Side-chain replacements in a nanobody against a Chryseobacterium oleae protein

The target is a Por secretion system C-terminal sorting domain-containing protein from Chryseobacterium oleae, possibly just one domain of it: MWTFGDGTTSTVINPVHLYAASGTYTVSLKVTKNSCSETFTKTINTSQLSVSDYAVKKFQFYPNPVSDTGFLKTEKFIKEIEIYSIDGRKIKTLPYSKVNDIKIDFSAYSKGIYILTILFEDGNSERLKIIKE

The starting binder is a nanobody: QVQLQESGGGLVQAGGSLRLSCAASRSISSISAMNWYRQPPGMQRELVATIYIDGSTDYADSVKGRFTISRDRARNTVYLQMNSLKPEDTGVYYCNARLLNEESLSFSDYWGQGTQVTVSS

Here is the predicted structure of the unmutated complex.
Amino acid sequence: MWTFGDGTTSTVINPVHLYAASGTYTVSLKVTKNSCSETFTKTINTSQLSVSDYAVKKFQFYPNPVSDTGFLKTEKFIKEIEIYSIDGRKIKTLPYSKVNDIKIDFSAYSKGIYILTILFEDGNSERLKIIKE
Amino acid sequence: QVQLQESGGGLVQAGGSLRLSCAASRSISSISAMNWYRQPPGMQRELVATIYIDGSTDYADSVKGRFTISRDRARNTVYLQMNSLKPEDTGVYYCNARLLNEESLSFSDYWGQGTQVTVSS
Repeated sequence: MWTFGDGTTSTVINPVHLYAASGTYTVSLKVTKNSCSETFTKTINTSQLSVSDYAVKKFQFYPNPVSDTGFLKTEKFIKEIEIYSIDGRKIKTLPYSKVNDIKIDFSAYSKGIYILTILFEDGNSERLKIIKE
Repeated sequence: QVQLQESGGGLVQAGGSLRLSCAASRSISSISAMNWYRQPPGMQRELVATIYIDGSTDYADSVKGRFTISRDRARNTVYLQMNSLKPEDTGVYYCNARLLNEESLSFSDYWGQGTQVTVSS
């Protein structure tokens, strides 16, 4: 099921949605199969849509690949961010309180692939692959 | 799941050398790091050496210049060459494999049973 960040929803696999006002919206897709579910989100500006932009998660990290600054927007409050290299070395732990819209500085990191672990205040966590260029 | 089996431990006099081996039960392309830990008598387990997927290595300060970690990917085996051994190096040495689950992007650790190294003065 899709949510479009303006209070509307859809169950169409590839929906076309028109926003009444210009702005930045968080779009999400929840996919459920055999009691397993996964949520994808994406933050969009209404002047920049394409068909491929409808695949979204519970959170959005951009840009990916990142050069200097990455932006993370989430549904839930973030308690902690852990950054790992692809080989499992913990690079950084970033604590937070009552925030769900943050920026993370990658300017000092070597080019490569990183795993970002998002620990939420409700105890749940999410992980994503970050490409640093 | 990975099973790890250490070998090569034993009794050696101070100044001597030993080579530990750790054989992995499967070839796993997602092995992120292989580690050697040791547990001295009555002390906590401590990291000794790491070899990462790109071949780079790290060592505890207490073993730098004396120990060398290496890997044979064809045989799924990691080695720890221990030179200039000291009585302080006595302990149970454990092999550890850290694997990335690419679907969940989480890391899991797998441990061997350990091999005893005793360095006499």

The site on the target comprises the strand residues Tyr84, Ser85, Ile115, Ser125, Arg127, Leu128 and Lys129, and the loop formed by Ile86, Asp87, Gly88 and Arg89. Numbering runs sequentially along each chain and follows no antibody scheme. All structures and binding effects here are inferred by computation, and none has been observed. Each candidate is made from the incumbent, the best design so far, and compared with it. The starting nanobody, our first incumbent, has no reliably modelled position on the target.

We begin with the binder replacements Ile53Asn in CDR2 and Phe107Ala in CDR3. Neither original residue can be assigned a partner. The pair is predicted to impair binding and is discarded. The candidate has no dependable pose either, so contacts offer no explanation.

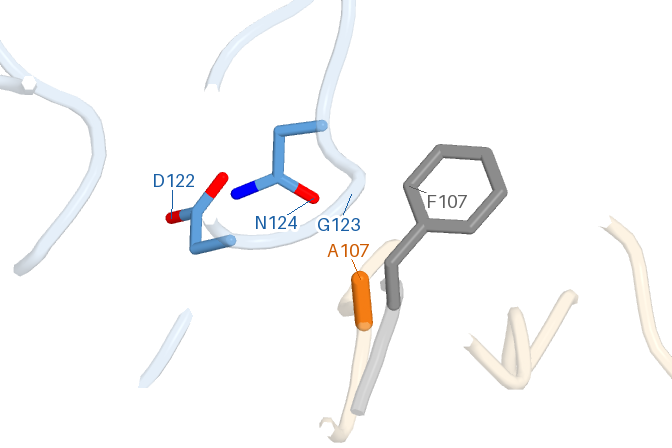
Phe107Ala near target Asp122, Gly123 and Asn124, with the old binder laid onto the new pose; in close-ups the old side chain is gray, the new one orange and target residues blue. Only one of the repeated predictions is pictured each time, with dashes for its possible hydrogen bonds; some don't hold up in repeat predictions, and the text doesn't count them.

Next come Tyr52Met in CDR2 and Leu105Arg in CDR3, again at positions with no established partners. Predicted affinity is lower, and the starting design remains the incumbent. Placement is still uncertain, and we cannot say which replacement is responsible.

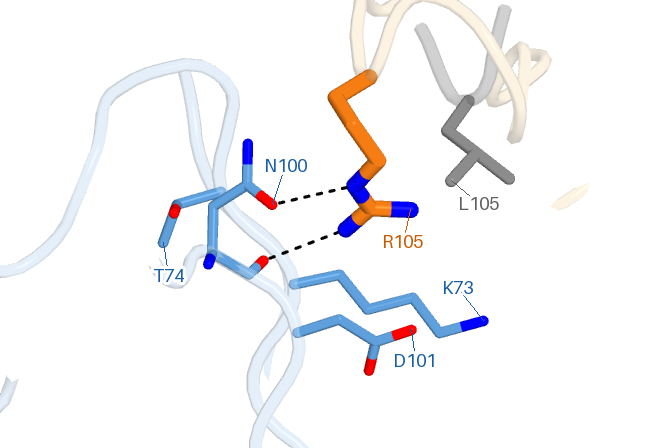
Leu105Arg near target Lys73, Thr74, Asn100 and Asp101, with the old binder laid onto the new pose.

Ser106Arg puts a long, positive side chain in place of a CDR3 serine with no known contacts. It is computed to be favorable and becomes the incumbent. A credible pose now appears, with the binder's Arg106 packed against target Arg127. Like charges would be expected to repel, but arginines can stack their flat guanidinium groups and touch along their aliphatic stems. Such packing may outweigh the repulsion here.

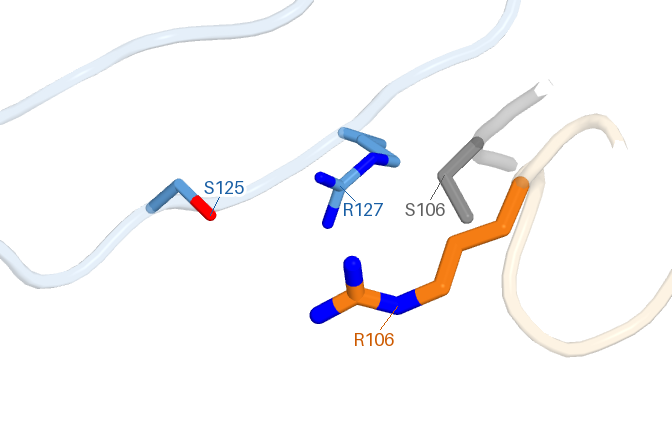
Ser106Arg with target Ser125 and Arg127.

Leu100Ile and Phe107Trp both alter CDR3. Leu100 rests on target Ile86 and Ile115, while Phe107 lies against Tyr84, Ile86, Asp87, Gly88 and Ile115. The result is a predicted gain, and both are carried forward. The new residues keep these partners, and Trp107 adds a hydrogen bond to the backbone of target Ile86. Tryptophan offers a ring NH that phenylalanine lacks, a plausible advantage, though neither replacement is tested alone. Around target Asp87, the binder's Ile53 gains a backbone hydrogen bond while Ser32 and Tyr52 lose their packing.

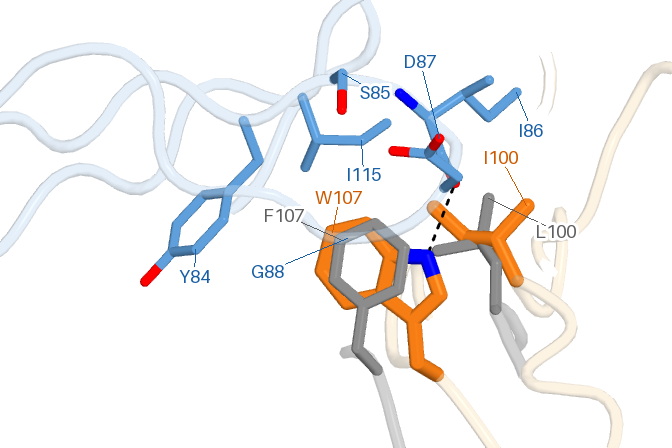
Leu100Ile and Phe107Trp with target Tyr84, Ser85, Ile86, Asp87, Gly88 and Ile115.

Now consider Tyr52Thr with Ile100Ser. The tyrosine leans on target Arg89, and the isoleucine on target Ile86 and Ile115. There is a large predicted loss, and the incumbent stays. The binder can no longer be placed with confidence. A small, polar serine would cover two hydrophobic side chains poorly, but the threonine may share the blame.

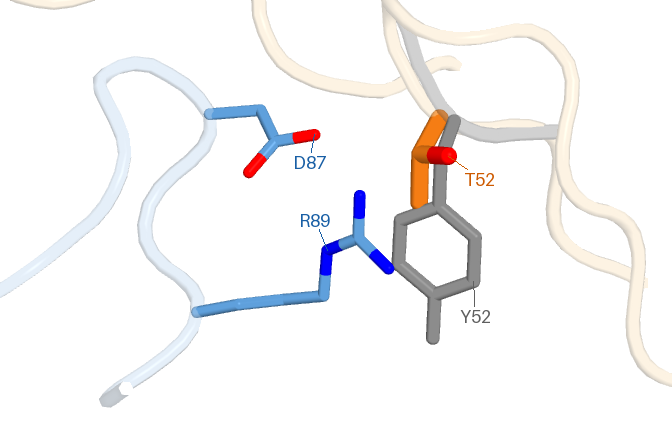
Tyr52Thr near target Asp87 and Arg89, with the variant laid onto the earlier pose.

Leu105Phe and Arg106Tyr make two neighboring CDR3 positions aromatic. Leu105 touches target Ile115, Arg127, Leu128 and Lys129, and Arg106 lies along Arg127. Predicted affinity is much lower, so neither is kept. No trustworthy pose remains. The rings may fit badly where more flexible side chains sat, and removing the like-charge pairing does not rescue this combination.

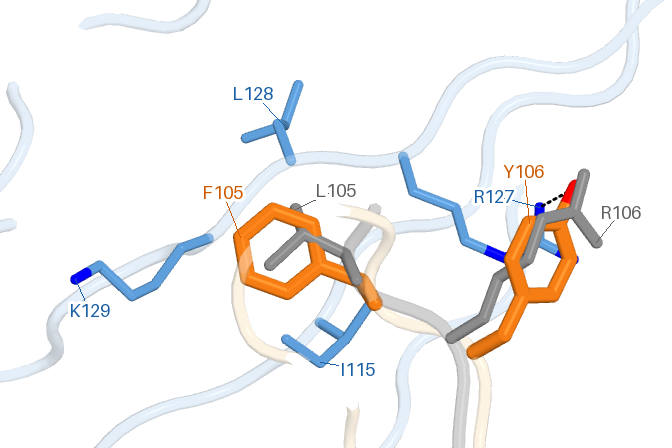
Leu105Phe and Arg106Tyr with target Ile115, Arg127, Leu128 and Lys129.

Another candidate combines Tyr52Thr with Ile100Arg, changing the residues that meet target Arg89 and the Ile86 and Ile115 pair, respectively. It is computed to be strongly unfavorable and is dropped. Again the pose becomes uncertain. A charge would suit that hydrophobic patch poorly, but since both candidates with a polar residue at 100 also carry Thr52, the cause is not isolated.

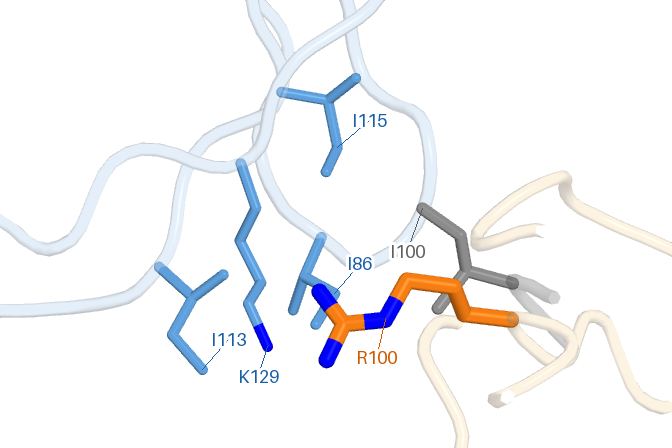
Ile100Arg near target Ile86, Ile113, Ile115 and Lys129, with the variant laid onto the earlier pose.

Leu105Ile exchanges one isomer for another at the binder position touching target Ile115 and Arg127 through Lys129. This alone is predicted to impair binding severely, and leucine is retained. The model no longer settles on a pose. Isoleucine is about as hydrophobic as leucine but branches closer to the backbone, so the position probably depends on shape or on the loop conformation that leucine permits.

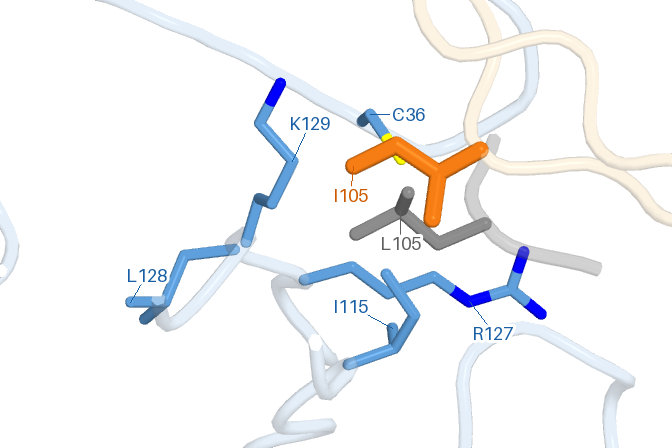
Leu105Ile with target Cys36, Ile115, Arg127, Leu128 and Lys129.

Take Ile53Arg together with Arg106Ser. Ile53 packs against target Asp87 and hydrogen bonds to it through its backbone, while Arg106 contacts target Arg127. A steep predicted loss leaves the incumbent in place. The candidate has no reliable pose. Returning to serine at 106 undoes an earlier predicted gain and could account for this, so we learn little about placing arginine near the aspartate.

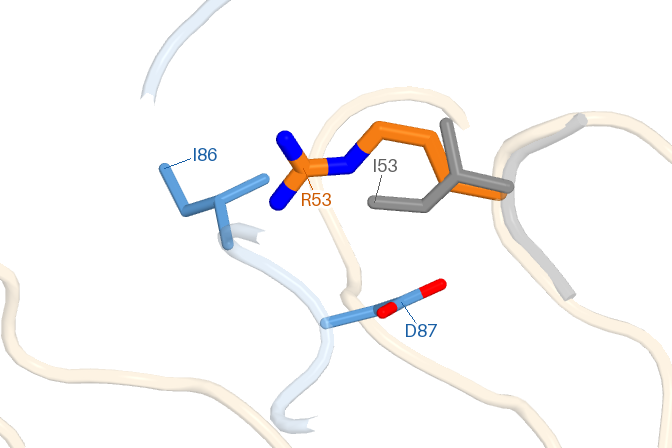
Ile53Arg near target Ile86 and Asp87, with the variant laid onto the earlier pose.

Leu105Arg returns, this time alone and with Leu105 seated against target Ile115, Arg127, Leu128 and Lys129. Predicted affinity is far lower, and the replacement is rejected. With no convincing pose, we can only infer a reason: arginine gives up leucine's compact hydrophobic shape and brings positive charge next to two positive target residues.

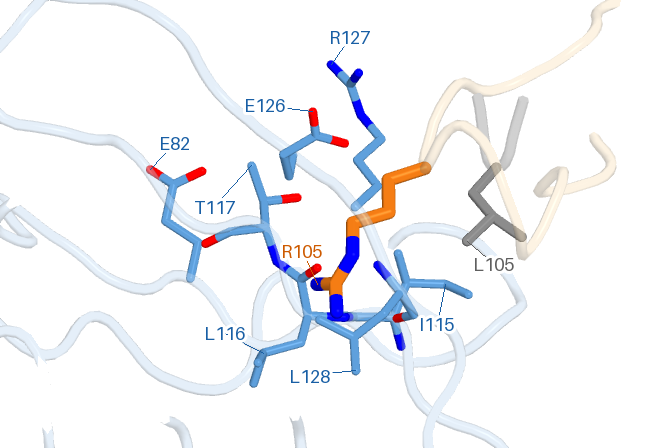
Leu105Arg near target Ile115, Arg127, Leu128 and neighboring residues, with the variant laid onto the earlier pose.

Tyr52Ile swaps the CDR2 ring that rests on target Arg89 for an aliphatic side chain. Predicted affinity is essentially unchanged, and the incumbent stands. Ile52 packs on target Asp87 instead, while the binder's Ile53 loses both its packing and its backbone hydrogen bond there. The trade seems to balance, suggesting that tyrosine is dispensable at 52.

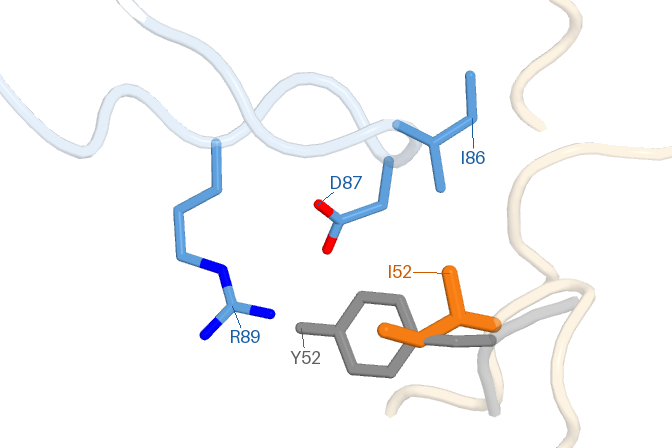
Tyr52Ile with target Ile86, Asp87 and Arg89, with the old binder laid onto the new pose.

Asp54Asn and Ser56Arg also lie in CDR2. Asp54 forms a salt bridge with target Arg89, which Ser56 only grazes. Together they are computed to be highly unfavorable and are set aside. A well-defined pose is lost. Removing a negative charge and adding a positive one beside Arg89 plausibly turns attraction into repulsion, although the two effects cannot be separated.

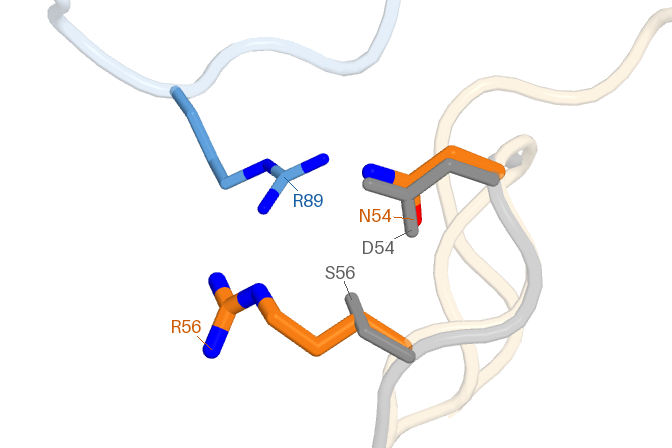
Asp54Asn and Ser56Arg near target Arg89, with the variant laid onto the earlier pose.

With Tyr52His, the tyrosine on target Arg89 gives way to a smaller, more polar ring. The replacement is predicted to improve binding and joins the incumbent. His52 itself makes no persistent contact with the target. The binder's Ile31 now packs on target Ile86, while Ile53 loses its backbone hydrogen bond to Asp87. The benefit may be indirect, and these contacts do not clearly explain it.

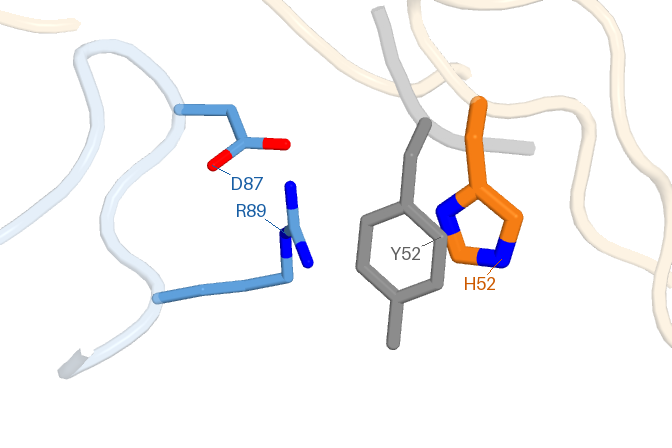
Tyr52His with target Asp87 and Arg89.

Ile53Ser and Asp58Tyr change one CDR2 residue that packs on target Asp87 and another with no stable target partner. Predicted affinity is higher, and both enter the incumbent. Ser53 keeps the packing and hydrogen bonds to Asp87 through both backbone and side chain, whereas Tyr58 makes no lasting contact. Elsewhere, the binder's Ala33 meets Asp87, His52 packs on Arg89 and Ser56 hydrogen bonds to Arg89, though Glu102 loses a salt bridge to target Lys129. A small hydroxyl side chain likely suits the aspartate better than a hydrocarbon does, but Tyr58 may also contribute.

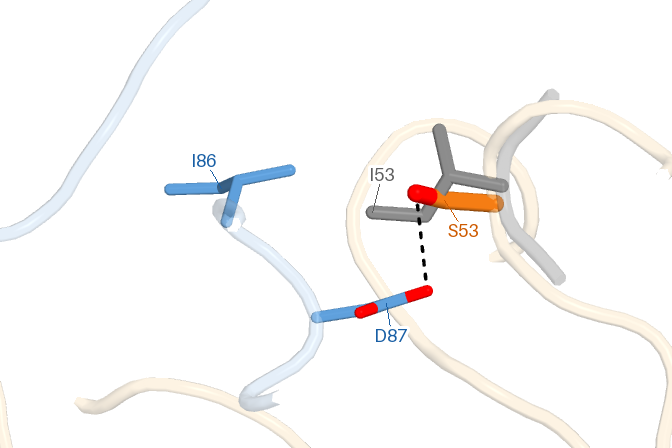
Ile53Ser with target Ile86 and Asp87, with the old binder laid onto the new pose.

Ser32Thr in CDR1 is paired with Leu99Ile in CDR3. Ser32 just brushes target Asp87, and Leu99 has no consistent contact with the target. The predicted loss is large, so the incumbent is unchanged. No secure pose survives, which such sparse contacts do not explain. Both new residues branch near the backbone and might disturb the binder's own loops.

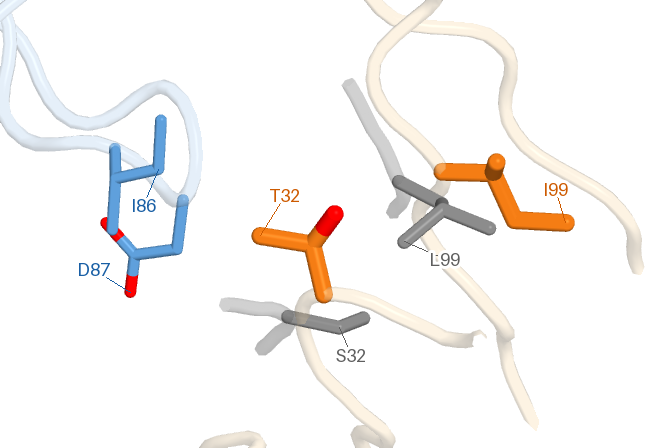
Ser32Thr and Leu99Ile with target Ile86 and Asp87.

Ser32Thr is also tried with Ser56Gly. Ser32 has its light touch on target Asp87, and Ser56 its hydrogen bond to target Arg89. This pairing is predicted to impair binding greatly and is not adopted. The pose shifts: Thr32 packs on Ile86 and Asp87, Gly56 loses contact, and His52 moves from Arg89 to Asp87. The binder's Glu102 regains its salt bridge to Lys129, but Ile31 leaves Ile86 and Ser53 loses its backbone bond to Asp87. The new contacts apparently fail to compensate, and either replacement could be responsible.

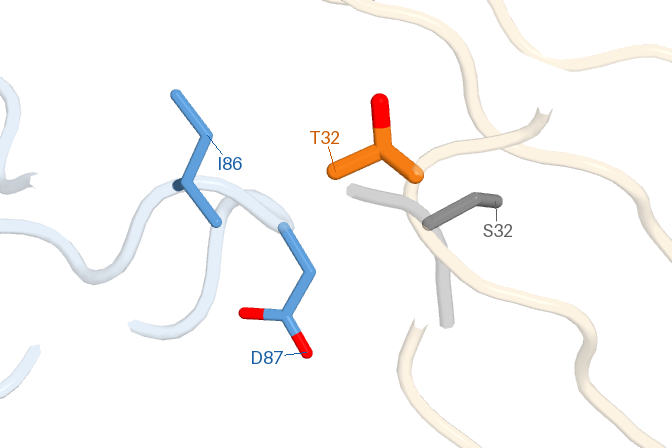
Ser32Thr with target Ile86 and Asp87.

The best design overall carries Tyr52His, Ile53Ser, Asp58Tyr, Leu100Ile, Ser106Arg and Phe107Trp. Its predicted affinity is far higher than that of the start, and its interface is modelled with moderate confidence.

Its sequence is: QVQLQESGGGLVQAGGSLRLSCAASRSISSISAMNWYRQPPGMQRELVATIHSDGSTYYADSVKGRFTISRDRARNTVYLQMNSLKPEDTGVYYCNARLINEESLRWSDYWGQGTQVTVSS

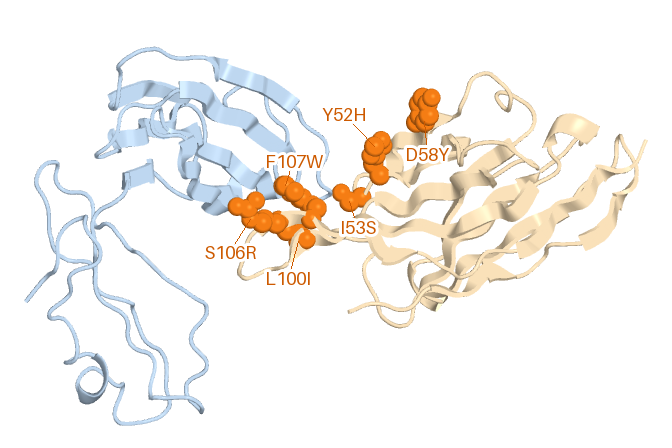
The whole final complex, with the target pale blue, the binder pale orange and the side chains that differ from the start as orange spheres.

What this target wants, according to the predictions, is hydrophobic cover over Ile86 and Ile115 and polar partners for Asp87 and Arg89. In the binder's CDR3, they favor an aliphatic residue such as isoleucine at 100 and tryptophan at 107, whose ring spans the patch and can hydrogen bond to the target backbone. They favor leucine specifically at 105, which in the final model packs on target Ile115, Arg127 and Leu128 and forms a backbone hydrogen bond to Arg127. Arginine is favored at 106, despite the like charge it faces.

On the target loop, the predictions favor small hydroxyl side chains at binder positions 53 and 56, bonding to Asp87 and Arg89 respectively, and histidine at 52 beside Arg89. The binder's Ile31 and Ala33 add packing on Ile86 and Asp87. The clearest things to avoid are isoleucine and arginine at 105. With less certainty, because the evidence comes from paired replacements, the predictions also argue against polar or charged residues at 100, threonine at 32 or 52, isoleucine at 99, giving up Arg106 or Ser56, and making CDR2 more positive near target Arg89.